Scientist: The target is a 5-hydroxyisourate hydrolase from Chalcidoidea, and the binder is a 63-residue minibinder.

Target: MKLCHGLLLALATLALCDRVKGQSNRFDISIHVIDTGKGSGANEAPVKLYKSKSNDDWLLVSQGKTGASGRLTDFTSSTLKFTKGIYKFTVGAKDYYSAAGQETLFPVIDIIFNIDDTNQHYHIPLLLNAYGYSTYRGS

Starting design: QSARELIEAFARVVEAGDGLTKHDYRVMAEIAPRQFGPELLSPAARREFEKLIRLIRRKEAEQ

How does the binder sit?

Colleague: Its first helix lies against the target's Ile34 to Gly39, its second covers target Leu127, Ser134 and Tyr136, and Asp18, in the loop between them, reaches target Arg71. All structures and binding effects here are computed, not measured.

Scientist: The first trial puts tryptophan in place of the binder's Phe10, which rests on target Thr36. What is the expected outcome?

Colleague: Probably diminished binding. Tryptophan reaches target Leu127 as well, but binder Ile31 loses that contact, so in this setting the larger ring may displace a neighbour.

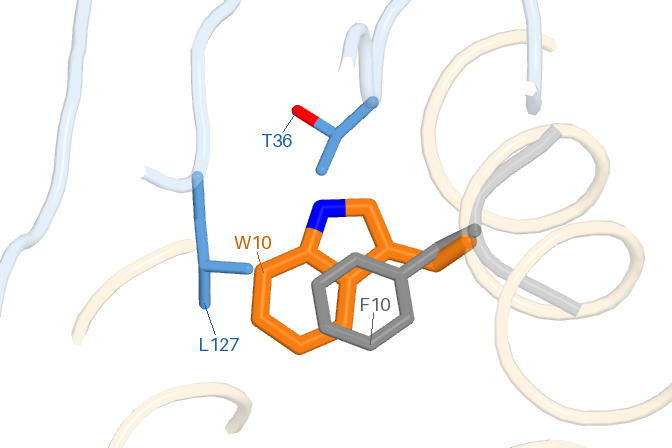
Tryptophan in place of Phe10 near Thr36 and Leu127, with the old side chain gray, the new orange and target residues blue. Throughout, dashed lines are the polar contacts of just the one model drawn; the text follows the consensus of the predictions, so the two can differ.

Scientist: Next come serine in place of His23, which touches target Arg137 and Gly138, and tyrosine in place of Val27, which touches Tyr136. Do they make a stronger partner?

Colleague: No, an equivalent one is predicted. Serine hydrogen-bonds to target Ser139 instead. Tyrosine adds Leu127 and a hydrogen bond to Ser134, which binder Ile31 stops touching. Gains and losses may cancel.

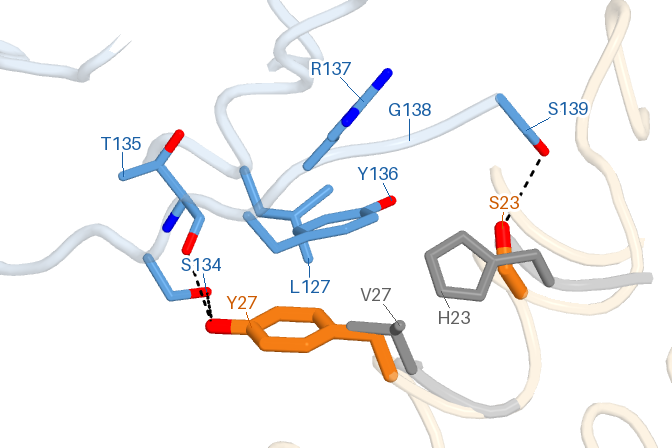
Serine in place of His23 and tyrosine in place of Val27, with target Leu127 and Ser134 to Ser139.

Scientist: Take threonine in place of Ser2, which has no steady contact, and lysine in place of Arg12, which touches target Gly39 and hydrogen-bonds to Lys38's backbone. True or false: binding strengthens.

Colleague: False; predicted binding gets weaker. Thr2 makes no lasting contact, and lysine keeps Gly39 but loses the hydrogen bond. Arginine's longer, forked tip may suit that backbone better, though neither change is isolated.

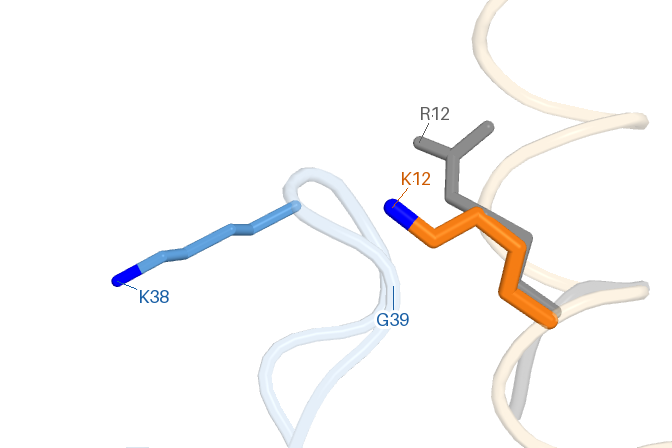
Lysine in place of Arg12, beside target Lys38 and Gly39.

Scientist: Now glycine in place of Ala9, which sits on target Gly37, and valine in place of Ala29, which has no steady contact. Is this variant preferred?

Colleague: Yes, it is predicted to bind better and becomes the running best. Gly9 only grazes the target and Val29 stays clear. However, binder Leu6 gains target Tyr131, Phe10 forms a backbone hydrogen bond with Thr36, and Asp18 forms a salt bridge with Arg71. Removing a methyl may let the helix settle closer, but Val29 could also contribute.

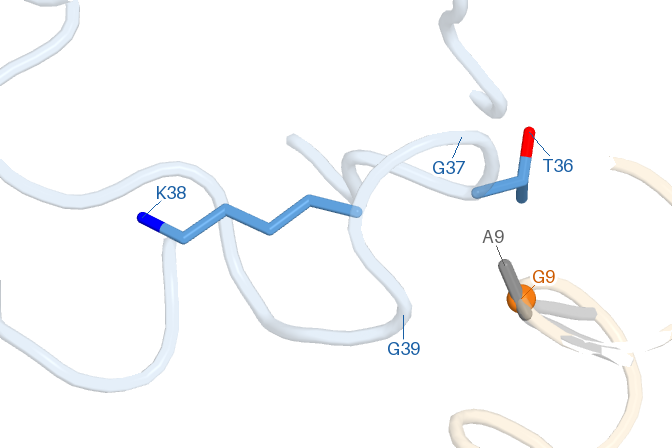
Glycine in place of Ala9, beside target Thr36 to Gly39.

Scientist: How is recognition altered by valine in place of Phe10, on target Thr36, together with histidine in place of Arg12, on Lys38 and Gly39?

Colleague: Predicted recognition worsens greatly, and no reliable bound arrangement emerges. Both replacements are shorter and may fall short of the target, but their effects can't be separated.

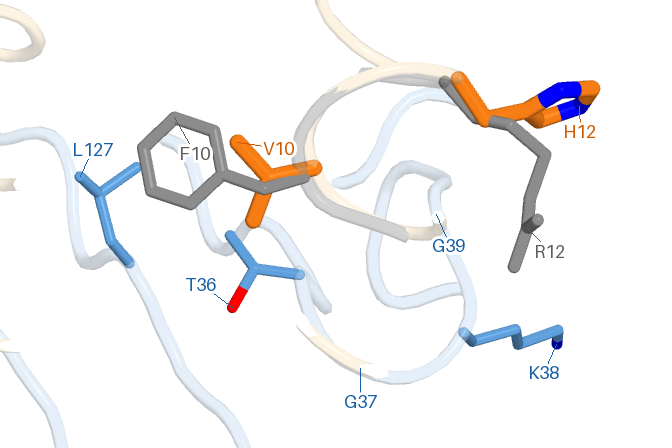
Valine in place of Phe10 and histidine in place of Arg12, overlaid on the earlier pose with target Thr36 to Gly39 and Leu127.

Scientist: Consider alanine in place of Gly9, which skims the target's Gly37 loop, and asparagine in place of Asp18, the partner of Arg71. Is binding preserved, improved or reduced?

Colleague: Sharply reduced, in the prediction. Alanine rests on target Gly37 again, and binder Leu6 loses Tyr131. Neutral asparagine keeps the backbone hydrogen bond to Arg71 but cannot form the salt bridge. Either change could be responsible.

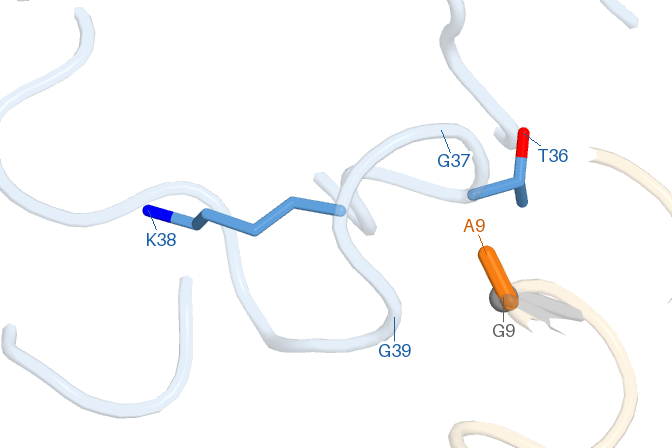
Alanine in place of Gly9, beside target Thr36 to Gly39.

Scientist: What should we expect from lysine in place of Phe10, which packs against target Thr36 and bonds to its backbone?

Colleague: Probably greatly diminished binding, with no dependable placement on the target. A charged, flexible chain is likely a poor substitute for a ring beside Thr36's methyl and the greasy Leu127.

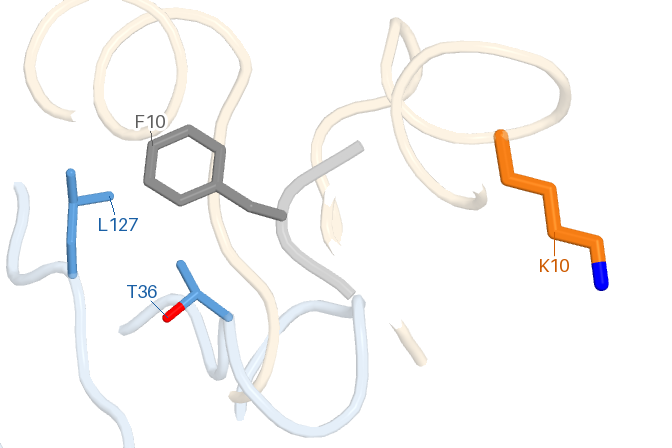
Lysine in place of Phe10, overlaid on the earlier pose with target Thr36 and Leu127.

Scientist: Binder Gln1 hydrogen-bonds to target Gly37 and Tyr131. Does phenylalanine in place of Gln1 give a stronger partner?

Colleague: No, a much weaker one is predicted. The backbone bond to Tyr131 survives, but the ring merely leans on Gly37. It cannot replace the amide's hydrogen bond, which may explain the loss.

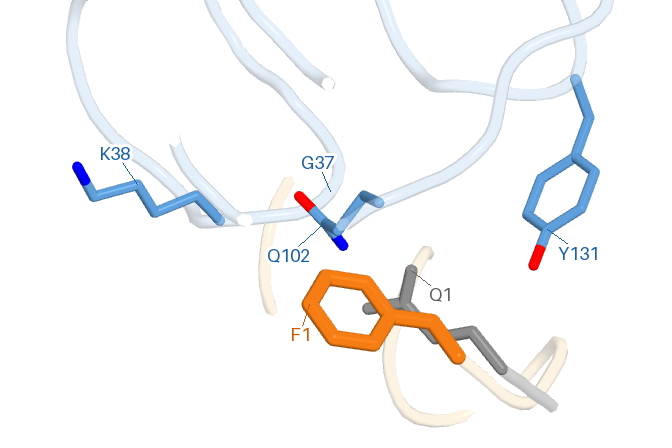
Phenylalanine in place of Gln1, with target Gly37, Lys38, Gln102 and Tyr131.

Scientist: True or false: glutamine in place of Leu6, which lies against target Tyr131, strengthens binding.

Colleague: True, predicted binding improves, and this change is carried forward. Glutamine leaves Tyr131 and only brushes target Thr36 and Asn129. A polar side chain may suit this edge, though the contacts don't explain the gain.

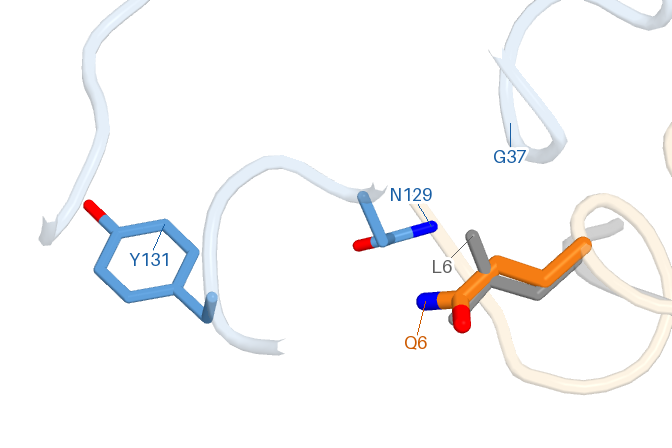
Glutamine in place of Leu6, with target Gly37, Asn129 and Tyr131.

Scientist: Would alanine in place of Pro33 and arginine in place of the binder's own Gly37 be preferred? Neither original residue steadily touches the target.

Colleague: Yes, the pair is predicted to bind better and joins the running best. Neither new residue makes steady contact, and binder Gln1 stops packing against target Gly37. The benefit may lie in the binder's fold, since proline disrupts helices and glycine is flexible.

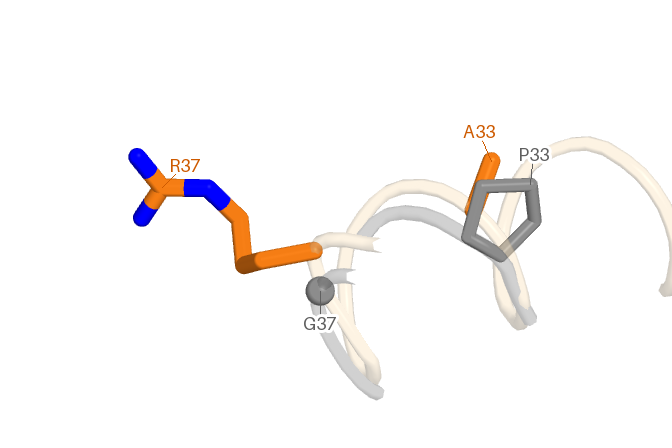
Alanine in place of Pro33 and arginine in place of binder Gly37, with no target residue close enough to draw.

Scientist: Binder Phe10 now touches both Thr36 and Leu127 on the target. How does isoleucine in place of Phe10 alter recognition?

Colleague: Predicted recognition worsens. Isoleucine still touches Thr36 but loses Leu127 and the backbone hydrogen bond. Binder Val13 also loses Thr36, although Gln1 gains a bond to Asn129. Hydrophobicity without a ring's reach seems insufficient.

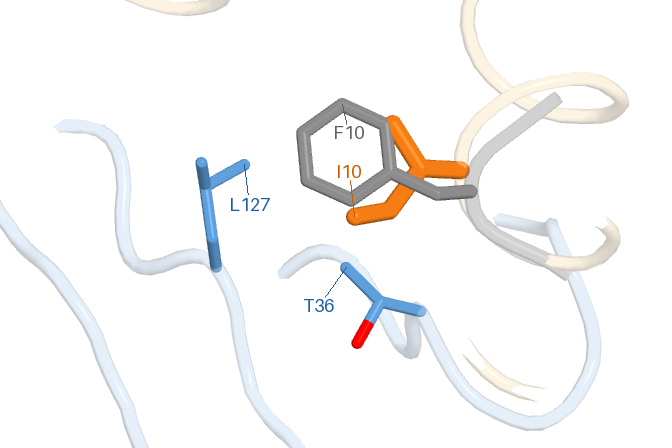
Isoleucine in place of Phe10, with target Thr36 and Leu127.

Scientist: Binder Val13 covers target Ile34, Thr36 and Gly39. Is binding preserved, improved or reduced with alanine in place of Val13?

Colleague: It is predicted to be preserved, so valine stays. Alanine touches only Gly39, but adds a backbone hydrogen bond to it, perhaps offsetting the lost packing.

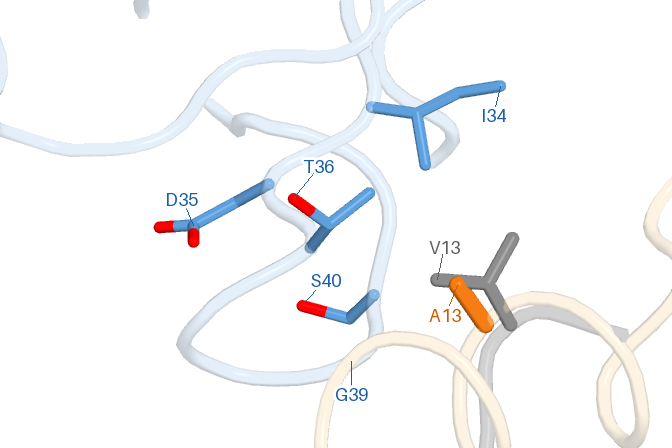
Alanine in place of Val13, with target Ile34 to Thr36, Gly39 and Ser40.

Scientist: What is expected from tryptophan in place of Phe10 on the present running best, where phenylalanine spans target Thr36 and Leu127?

Colleague: Probably improved binding, and tryptophan is kept. It touches both residues, though the backbone bond goes, binder Val13 loses Thr36 and Met28 loses Leu127. Unlike in the first trial, Ile31 keeps Leu127. The intervening changes may have made room for the larger ring.

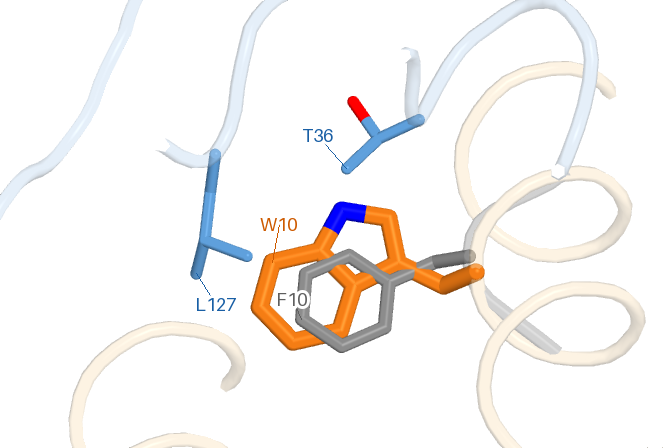
Tryptophan in place of Phe10, with target Thr36 and Leu127.

Scientist: Does histidine in place of Trp10, which bridges those same target residues, give a stronger partner?

Colleague: No, a far weaker one is predicted. Histidine touches Thr36 only, and binder Asp24 stops packing against target Tyr136. The smaller, more polar ring probably cannot cover this patch.

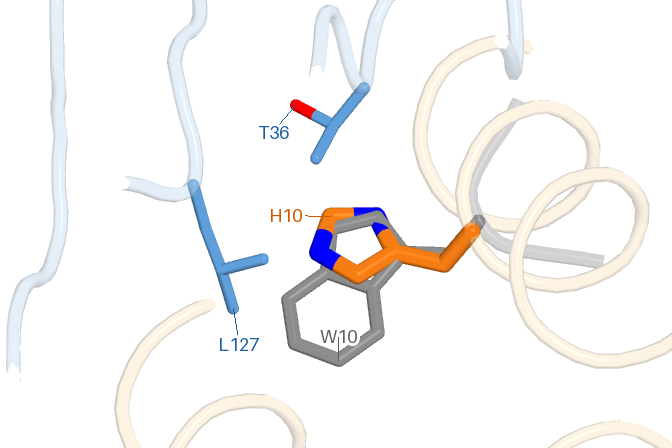
Histidine in place of Trp10, with target Thr36 and Leu127.

Scientist: Take phenylalanine in place of both Val27, on target Tyr136, and Ile31, on Leu127, Ser134 and Tyr136. True or false: binding strengthens.

Colleague: False; modelled binding gets weaker. The rings touch the same target residues as before, so the contacts give no clear explanation. Together they may be too bulky.

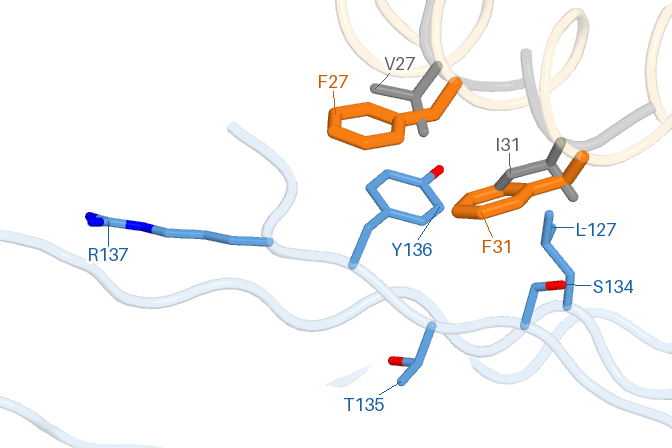
Phenylalanine in place of Val27 and Ile31, with target Leu127 and Ser134 to Arg137.

Scientist: Binder Asp24 touches and hydrogen-bonds to target Tyr136. Would tryptophan in place of Asp24 be preferred?

Colleague: No, the running best is predicted to bind far better, and the variant finds no convincing position. Tryptophan probably sacrifices the hydrogen bond and crowds the site.

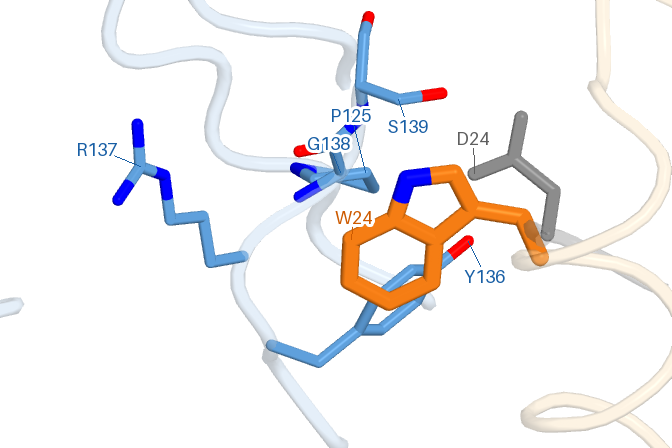
Tryptophan in place of Asp24, overlaid on the earlier pose with target Pro125 and Tyr136 to Ser139.

Scientist: How is recognition altered by aspartate in place of Gly9, which lightly touches target Thr36, Gly37 and Gly39?

Colleague: Predicted recognition worsens greatly. Aspartate presses on target Gly37, while binder Arg12 loses its bond to that residue's backbone and Asp24 loses its packing on Tyr136. A charged side chain probably fits badly in so tight a gap.

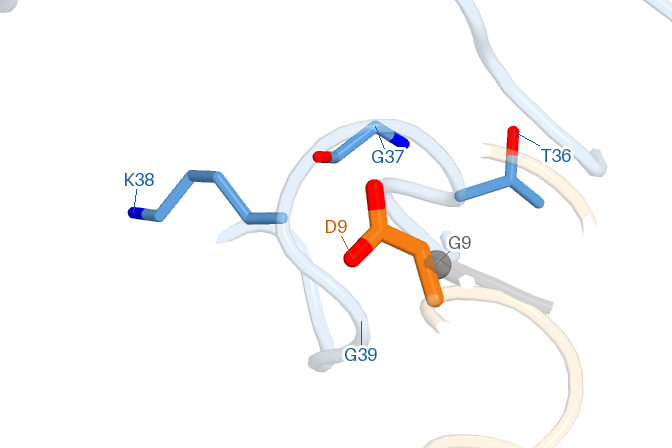
Aspartate in place of Gly9, beside target Thr36 to Gly39.

Scientist: Consider glutamate in place of Asp18, paired with target Arg71, and valine in place of Ile31, on Leu127, Ser134 and Tyr136. Is binding preserved, improved or reduced?

Colleague: Greatly reduced, by prediction. Glutamate keeps the backbone bond but loses the salt bridge despite its charge. Valine no longer reaches Tyr136, and binder Asp24 stops packing there too. Side-chain length may matter at either position.

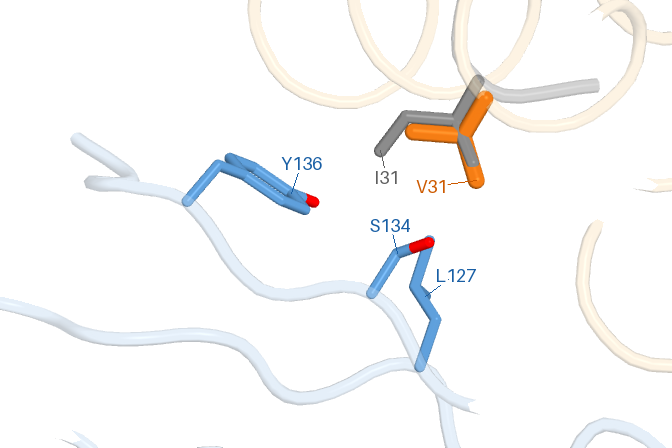
Valine in place of Ile31, with target Leu127, Ser134 and Tyr136.

Scientist: Which design is best overall?

Colleague: The one carrying Gln6, Gly9, Trp10, Val29, Ala33 and Arg37. It is predicted to bind far better than the start, with a confidently modelled interface.

Final design: QSAREQIEGWARVVEAGDGLTKHDYRVMVEIAARQFRPELLSPAARREFEKLIRLIRRKEAEQ

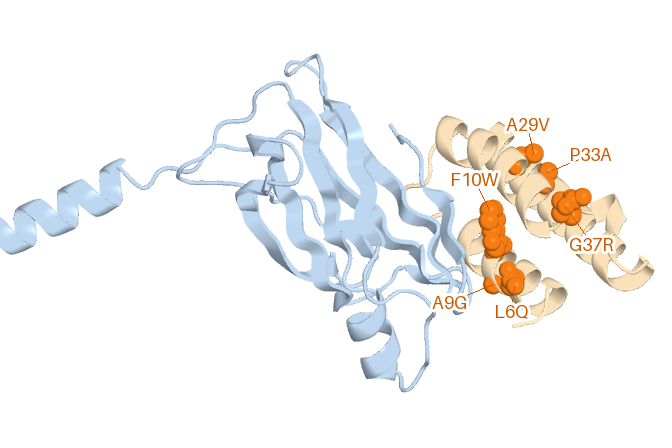
The final complex, with the target pale blue, the binder pale orange and side chains that differ from the start as orange spheres.

Scientist: So what does this target want from a binder?

Colleague: The predictions favor a large aromatic at binder position 10, spanning target Thr36 and Leu127, with tryptophan winning only after other changes. Beside it, they favor glycine at 9 against the target's Gly37 loop and glutamine at 1 and 6. Position 13 tolerates valine or alanine.

The favored polar anchors are binder Arg12 on the loop's backbone, Asp18 on target Arg71, and Asp24 on Tyr136. Binder Val27 and Ile31 supply moderate hydrophobic bulk around Tyr136, while His23 holds Arg137's backbone. Of these, only Asp24 is changed alone, so the rest are less certain.

The predictions argue against smaller or charged residues at 10, aspartate at 9, bulky rings at 1 or 24, and paired phenylalanines at 27 and 31.